A nanobody against the large repetitive protein of Salmonella enterica

Target, the Salmonella enterica large repetitive protein (possibly a single domain of it): MPKNVVISEDGASISGTAEPGSAITIATPDGTPLGSGKADGEGHFTLPLVPAQTNGEQVTVTATDSANNVSPPTTAQAPRYHRPG

Starting nanobody, numbered sequentially rather than by an antibody scheme: QVQLQESGGGLVQAGGSLRLSCAASGRTDGIFAMGWFRQAPGTEREFVAAIFLLGGPPYYADSVKGRFTISIDKAKNTVYLQMNSLKPEDTAVYYCAAAEPTEDQEIYLYWGQGTQVTVSS

Structure prediction before any mutation:
Amino acid sequence: MPKNVVISEDGASISGTAEPGSAITIATPDGTPLGSGKADGEGHFTLPLVPAQTNGEQVTVTATDSANNVSPPTTAQAPRYHRPG
Amino acid sequence: QVQLQESGGGLVQAGGSLRLSCAASGRTDGIFAMGWFRQAPGTEREFVAAIFLLGGPPYYADSVKGRFTISIDKAKNTVYLQMNSLKPEDTAVYYCAAAEPTEDQEIYLYWGQGTQVTVSS
């Protein structure tokens, strides 16, 4: 259900689209919570990831609508953070 | 400041059931997830279950899947852990925990005092 899910280059935020007003939850595949919030009236969300995800990890994103229907998870991959040396 | 108050622990025979409750109070508007951990003497605290306050799937440790169910009453900021088919290995102090966004590496910032669950054989 969540679409166009993208984690920022610094790993500190995640964005995408879902049903307007739906609750967005972000966790690791093993259930560690990373963030949550709501999609706006146009279905857009941009939420912080705390802690930032910088090692190419997969995260899962679900949307839950007002009728309490939980979407299948959408997987996004975190960036690999590189330090020029 | 968030306060977490557990209740529902006690002594139960193997195969029995208990239901734990944890009520969150104080400045709860930053809490986005709540969960349960447990610790038996001489062991590290282990994850049991977690749930998001806004909705989403619950998460369980493999050792409790199919026997424990976490649920939430959002109007009361209260999370419940229904523990069925209890085994002596489930004996532990059960802690309620709540997650808030933070720059620290610890996700769960708030902890209850713990409630003892003892499962007799």

All structures and binding outcomes described here were computed, and none was measured.

The first mutant, P101Y in the binder's CDR3, was predicted to be unfavorable for binding. The proline had only grazed target V50. With the much larger tyrosine, the nanobody could not be placed reliably on the target, so no particular contact could be blamed. The starting design remained the reference, the best design so far and the parent of the next mutant.

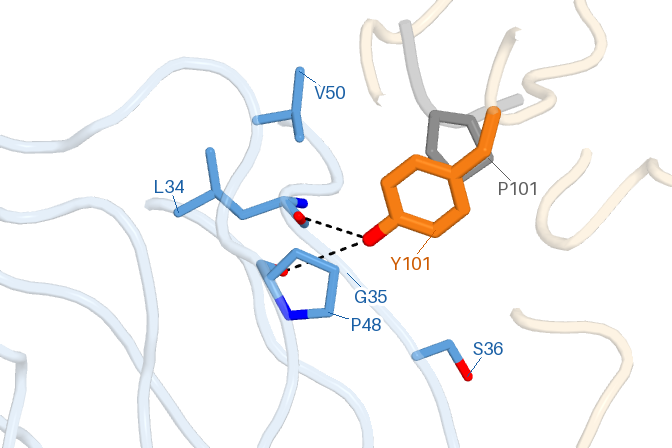
P101Y near target L34, G35, S36, P48 and V50, with the old side chain in gray, the new one in orange and target residues in blue. In every panel, a dashed line is a polar contact in that particular model; the discussion ignores those that don't recur across predictions.

Predicted affinity for the F52M mutant went down. In CDR2, the phenylalanine had rested against target T25, A27 and P33, whereas the methionine mutant had no well-defined binding mode. A rigid, flat ring probably covered this patch of small side chains better than a flexible chain could.

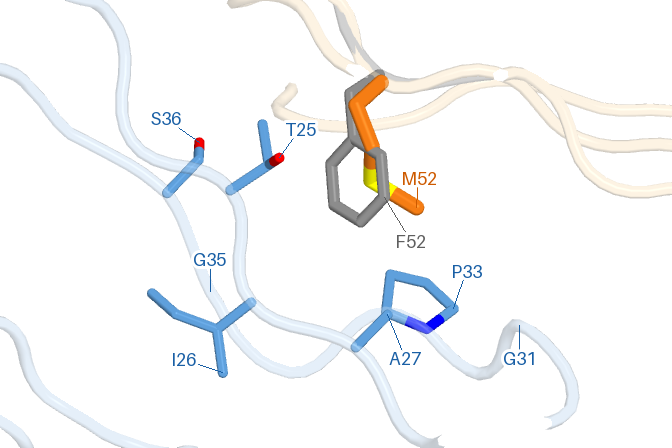
F52M laid onto the reference pose, with target residues including T25, A27 and P33.

Carrying A50S in CDR2, the binder was expected to attach to the target more firmly. The alanine had made no lasting contact, but the serine formed a hydrogen bond to the backbone of target G31, and binder P101 settled against target V50. The added hydroxyl apparently found a polar partner in the target loop at little cost in bulk. This mutant became the reference.

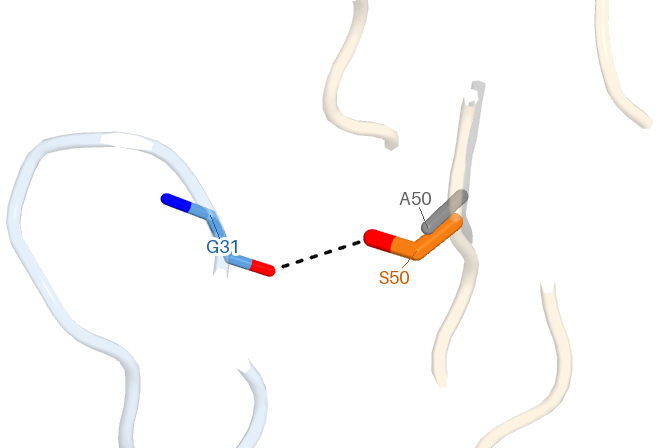
A50S beside target G31.

In this binder, P57G greatly reduced predicted binding. The CDR2 proline had lain against target T62 and V70, and with glycine no dependable arrangement of the complex emerged. Glycine removes both a nonpolar ring and a restraint on the backbone, and either loss could have mattered.

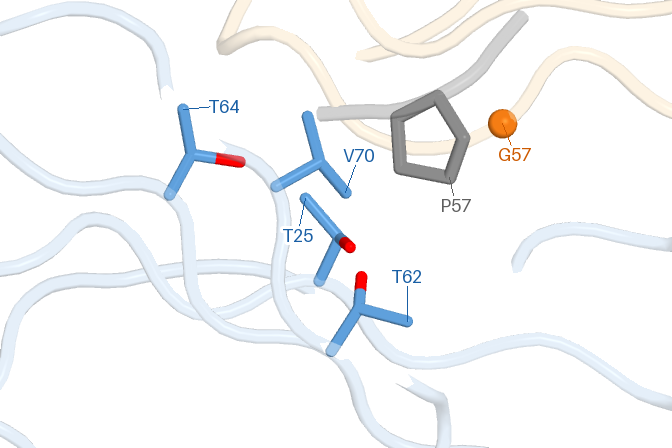
P57G with target T25, T62, T64 and V70.

The neighboring substitution P58T was computed to be favorable for binding. Neither proline nor threonine made a persistent contact with the target, so the contacts did not explain the gain. An indirect effect on the shape or flexibility of CDR2 was possible. The reference now carried A50S/P58T.

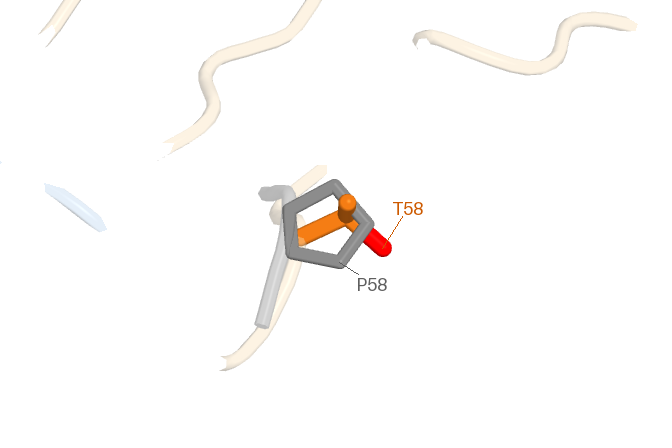
P58T, with no target residue close enough to be drawn.

P101Y was then tried on this new reference, and predicted affinity fell sharply. As before, the proline had only brushed target V50, and the tyrosine mutant could not be positioned with confidence. A residue that contributed little direct contact was evidently not always free to change.

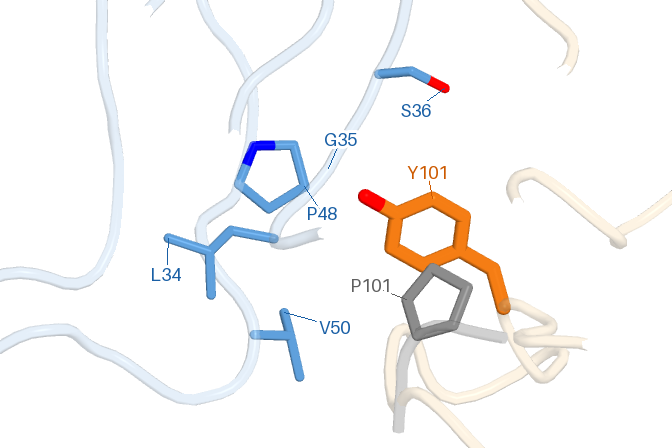
P101Y laid onto the reference pose, near target L34, G35, S36, P48 and V50.

With P57E/I107V, the binder was predicted to hold the target less firmly. Binder E57 lay against target T25 and T62 and hydrogen-bonded to T62, but lacked the proline's contact with target V70. In CDR3, V107 kept the isoleucine's contacts with target T32, P33 and P51. Binder F52 also reached target S36, while binder L54 left S36 for target A23 and K38. The new hydrogen bond may have been a poor exchange for the proline ring, although the effects of the two substitutions could not be separated.

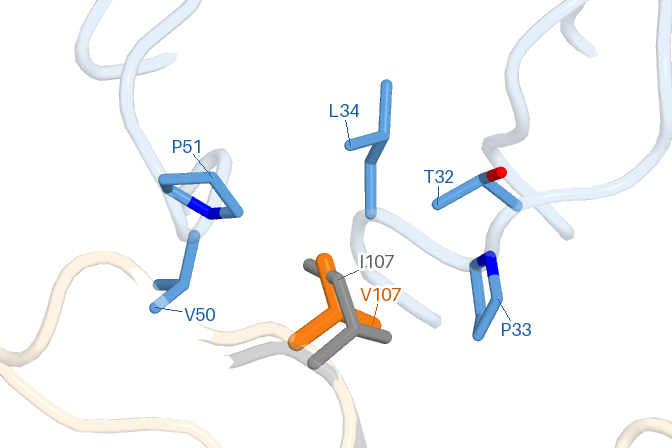
I107V with target T32, P33, L34, V50 and P51.

The CDR2 pair L54P/G55F strongly reduced modelled binding. The leucine had leaned on target S36 and G37, and the glycine had skimmed target T25 and T64. The mutant had no trustworthy placement on the target. Introducing a proline and replacing the adjacent glycine both restrict the backbone, so the loop may have lost its shape, though neither substitution was tested alone.

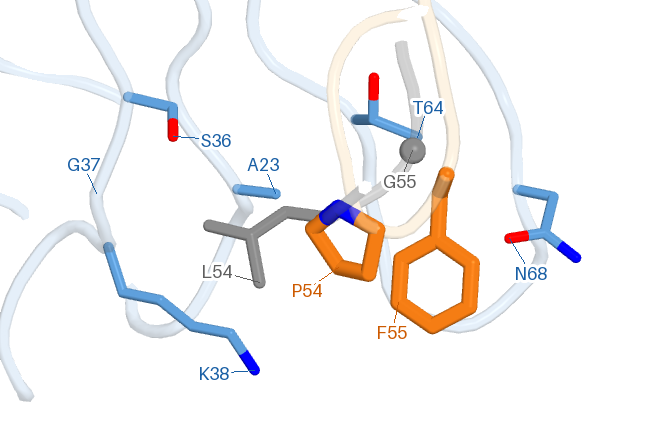
L54P/G55F laid onto the reference pose, near target A23, S36, G37, K38, T64 and N68.

P57Y/D104I was predicted to be unfavorable for binding. Binder Y57 retained the contacts with target T62 and V70 and added target T25, while I104 in CDR3 lost the aspartate's glancing contact with target P51. Binder F52 gained target S36, and binder L54 gained target A23 and K38. This broader packing did not account for the decline. Losing the proline's rigidity or exposing a hydrophobic isoleucine to solvent might have done so.

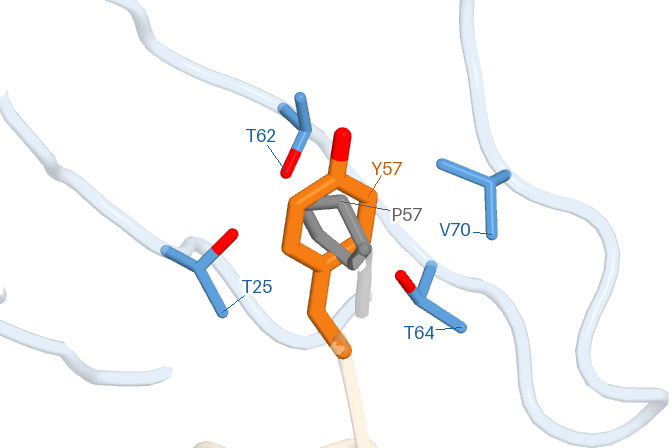
P57Y with target T25, T62, T64 and V70.

Computed affinity for the F52L/L54P mutant dropped steeply. The substitutions removed the ring that had covered target T25, A27 and P33 and the leucine that had met target S36 and G37, and the resulting complex was too uncertain to interpret. The result agreed with the earlier losses for F52M and L54P/G55F, but did not show which substitution cost more.

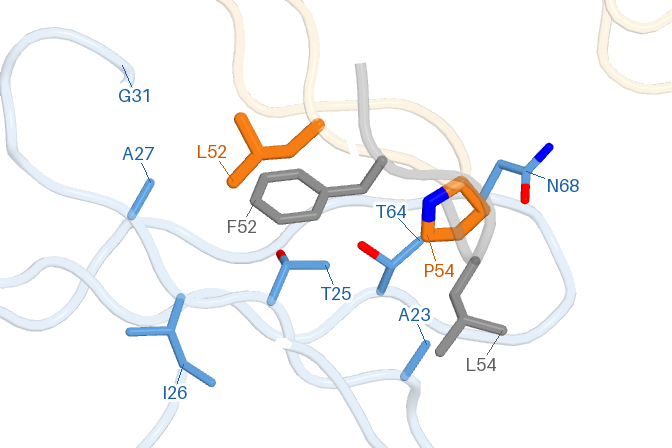
F52L/L54P with target residues including A23, T25, A27 and T64.

Carrying I31T in CDR1, the binder was expected to attach much less firmly. Neither side chain was in steady contact with the target, and the changes elsewhere were gains: binder F52 met target S36, and binder P57 met target T25. The contacts therefore left the loss unexplained. The hydrophobic isoleucine may have supported the loop that presented binder F32 to the target.

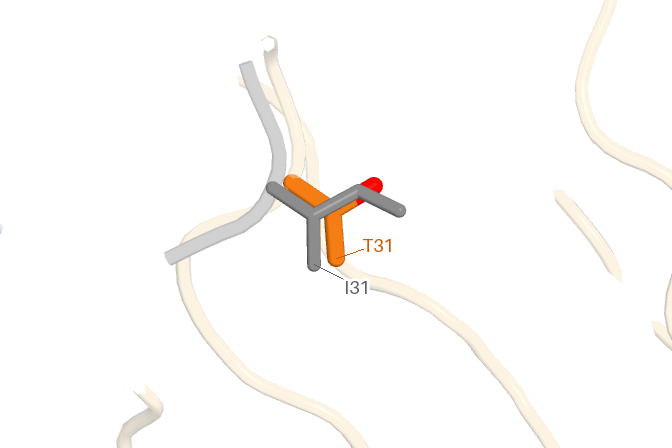
I31T, with no target residue near enough to appear.

In this binder, L54F left predicted binding about the same. The phenylalanine gave up the leucine's packing against target S36 and G37 and only brushed target A23. Those leucine contacts thus seemed dispensable, which suggested that the L54P double mutants had suffered from backbone restriction or from the accompanying substitution. L54F was not carried forward.

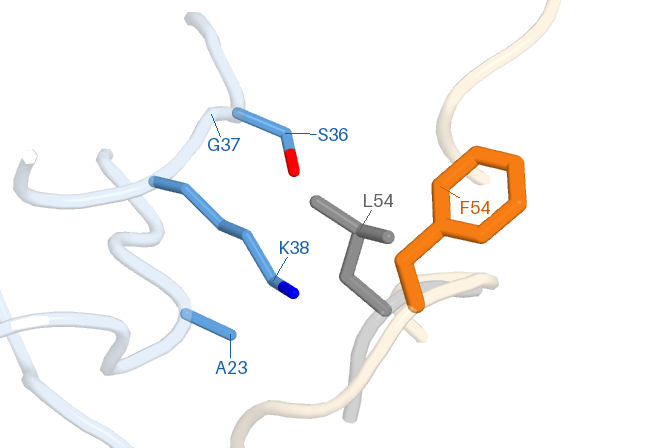
L54F with target A23, S36, G37 and K38.

The CDR3 pair A99H/P101Y was computed to be highly favorable for binding. Where the alanine had scarcely reached target P33, the histidine packed against it. The tyrosine replaced a marginal contact at target V50 with packing on target G35, P48 and V50, and formed hydrogen bonds to the backbone of target S36 and P48. Binder F32, F47 and S50 gained contacts with target V50, G31 and P33, respectively. Meanwhile binder L54 released target S36, and binder I107 released target T32 and P33.

Tyrosine offers both a broad ring and a hydroxyl, a plausible match for a site that mixed nonpolar side chains with accessible backbone. Yet P101Y alone had been strongly disfavored on the same reference, so H99 may have arranged CDR3 in a way that let the tyrosine fit. A99H was never tested alone, and the gain could be assigned only to the pair. Both substitutions joined the reference.

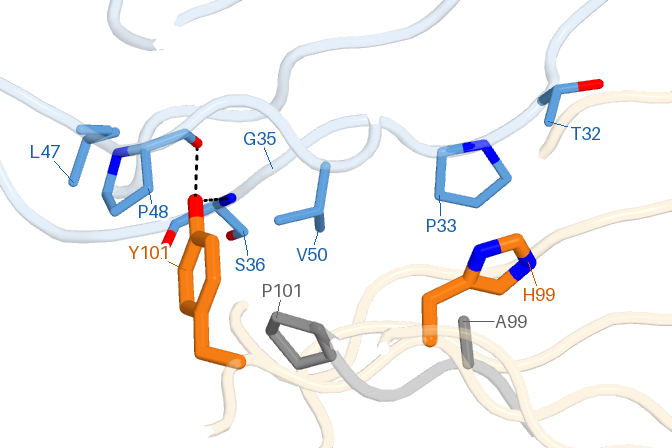
A99H/P101Y with target residues including P33, G35, S36, P48 and V50.

Predicted affinity for the H99R/Q105S mutant went far down. The arginine still lay against target P33 and added hydrogen bonds to the backbone of target P33 and V50, while the serine lost the glutamine's faint contacts with target P48 and V50. Confining a long, charged side chain and stripping it of water may have cost more than the new bonds returned, but a contribution from Q105S could not be excluded.

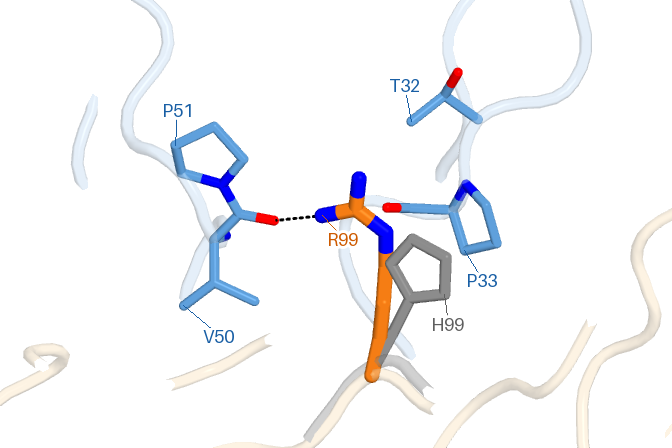
H99R with target T32, P33, V50 and P51.

With Y101I, the binder was modelled to attach far less firmly. The isoleucine touched only target P48, without the tyrosine's hydrogen bonds or its packing on target G35 and V50. Binder F32 also lost target P33, L34 and V50. New contacts from binder Q105 to target P48, and from binder I107 to target P48 and V50, did not compensate. Hydrophobicity alone appeared insufficient here: alongside H99, the site seemed to favor the reach, ring and hydroxyl of tyrosine.

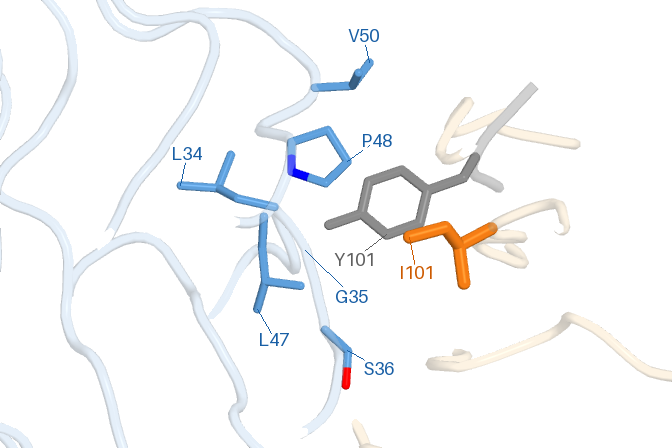
Y101I with target L34, G35, S36, L47, P48 and V50.

In CDR2, G56V greatly reduced predicted binding. The glycine had sat lightly against target T25, T64 and V70. The valine packed on target V70 and binder P57 gained target T25, but P57 lost target T62, and binder L54 lost target G37 and K38. A branched side chain probably displaced the loop, either by its bulk or by disfavoring a backbone conformation open to glycine. The substitution was not kept.

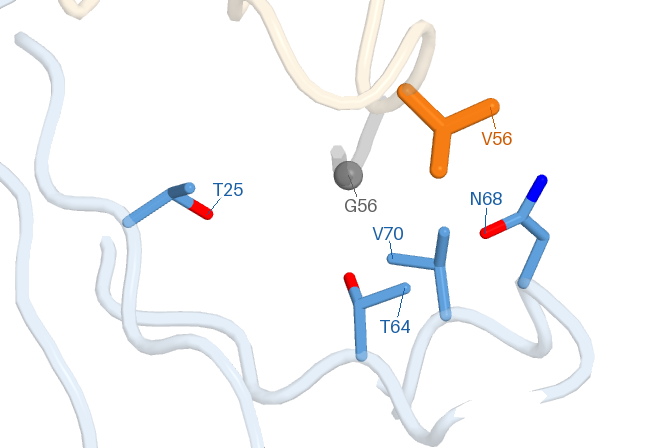
G56V with target T25, T64, N68 and V70.

The best design overall was A50S/P58T/A99H/P101Y. It was predicted to bind far better than the starting nanobody, and its interface was modelled with confidence.

Final sequence: QVQLQESGGGLVQAGGSLRLSCAASGRTDGIFAMGWFRQAPGTEREFVASIFLLGGPTYYADSVKGRFTISIDKAKNTVYLQMNSLKPEDTAVYYCAAHEYTEDQEIYLYWGQGTQVTVSS

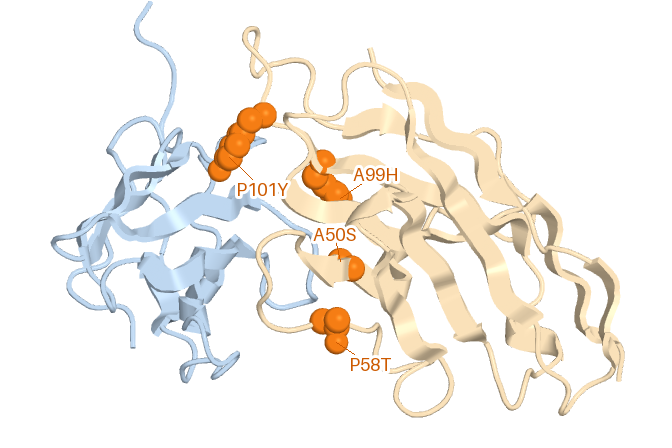
The whole final complex, with the target in pale blue, the binder in pale orange and the side chains of A50S/P58T/A99H/P101Y as orange spheres.

Taken together, the predictions favored a binder that surrounded target P33 and spread aromatic rings over the small residues nearby. Binder F32, A33, S50, F52 and H99 all met that proline, with F32 extending along target L34 to S36 and F52 covering target T25 and A27. At binder position 50, a small hydroxyl side chain suited the backbone of target G31, a residue also contacted by binder F47 and Y59. In CDR3, the preferred combination was histidine at 99 with tyrosine at 101, which joined packing on target G35, P48 and V50 to backbone hydrogen bonds, while binder Y108 covered target V50 and P51. In CDR2, the predictions favored glycine at 56, proline at 57 against target T62 and V70, and threonine at 58 away from the contact surface. Position 54 accepted either leucine or phenylalanine.

The changes to avoid, by the same predictions, were methionine in place of the F52 ring, valine at 56, glycine at 57, isoleucine for Y101, tyrosine at 101 without H99, and threonine for I31, even though that residue had no steady contact with the target. Proline at 54, glutamate or tyrosine at 57 and arginine at 99 were also suspect, although each appeared only in double mutants. Extra contacts or hydrogen bonds did not by themselves raise predicted affinity, and preserving the shape of the binding loops appeared to matter as well.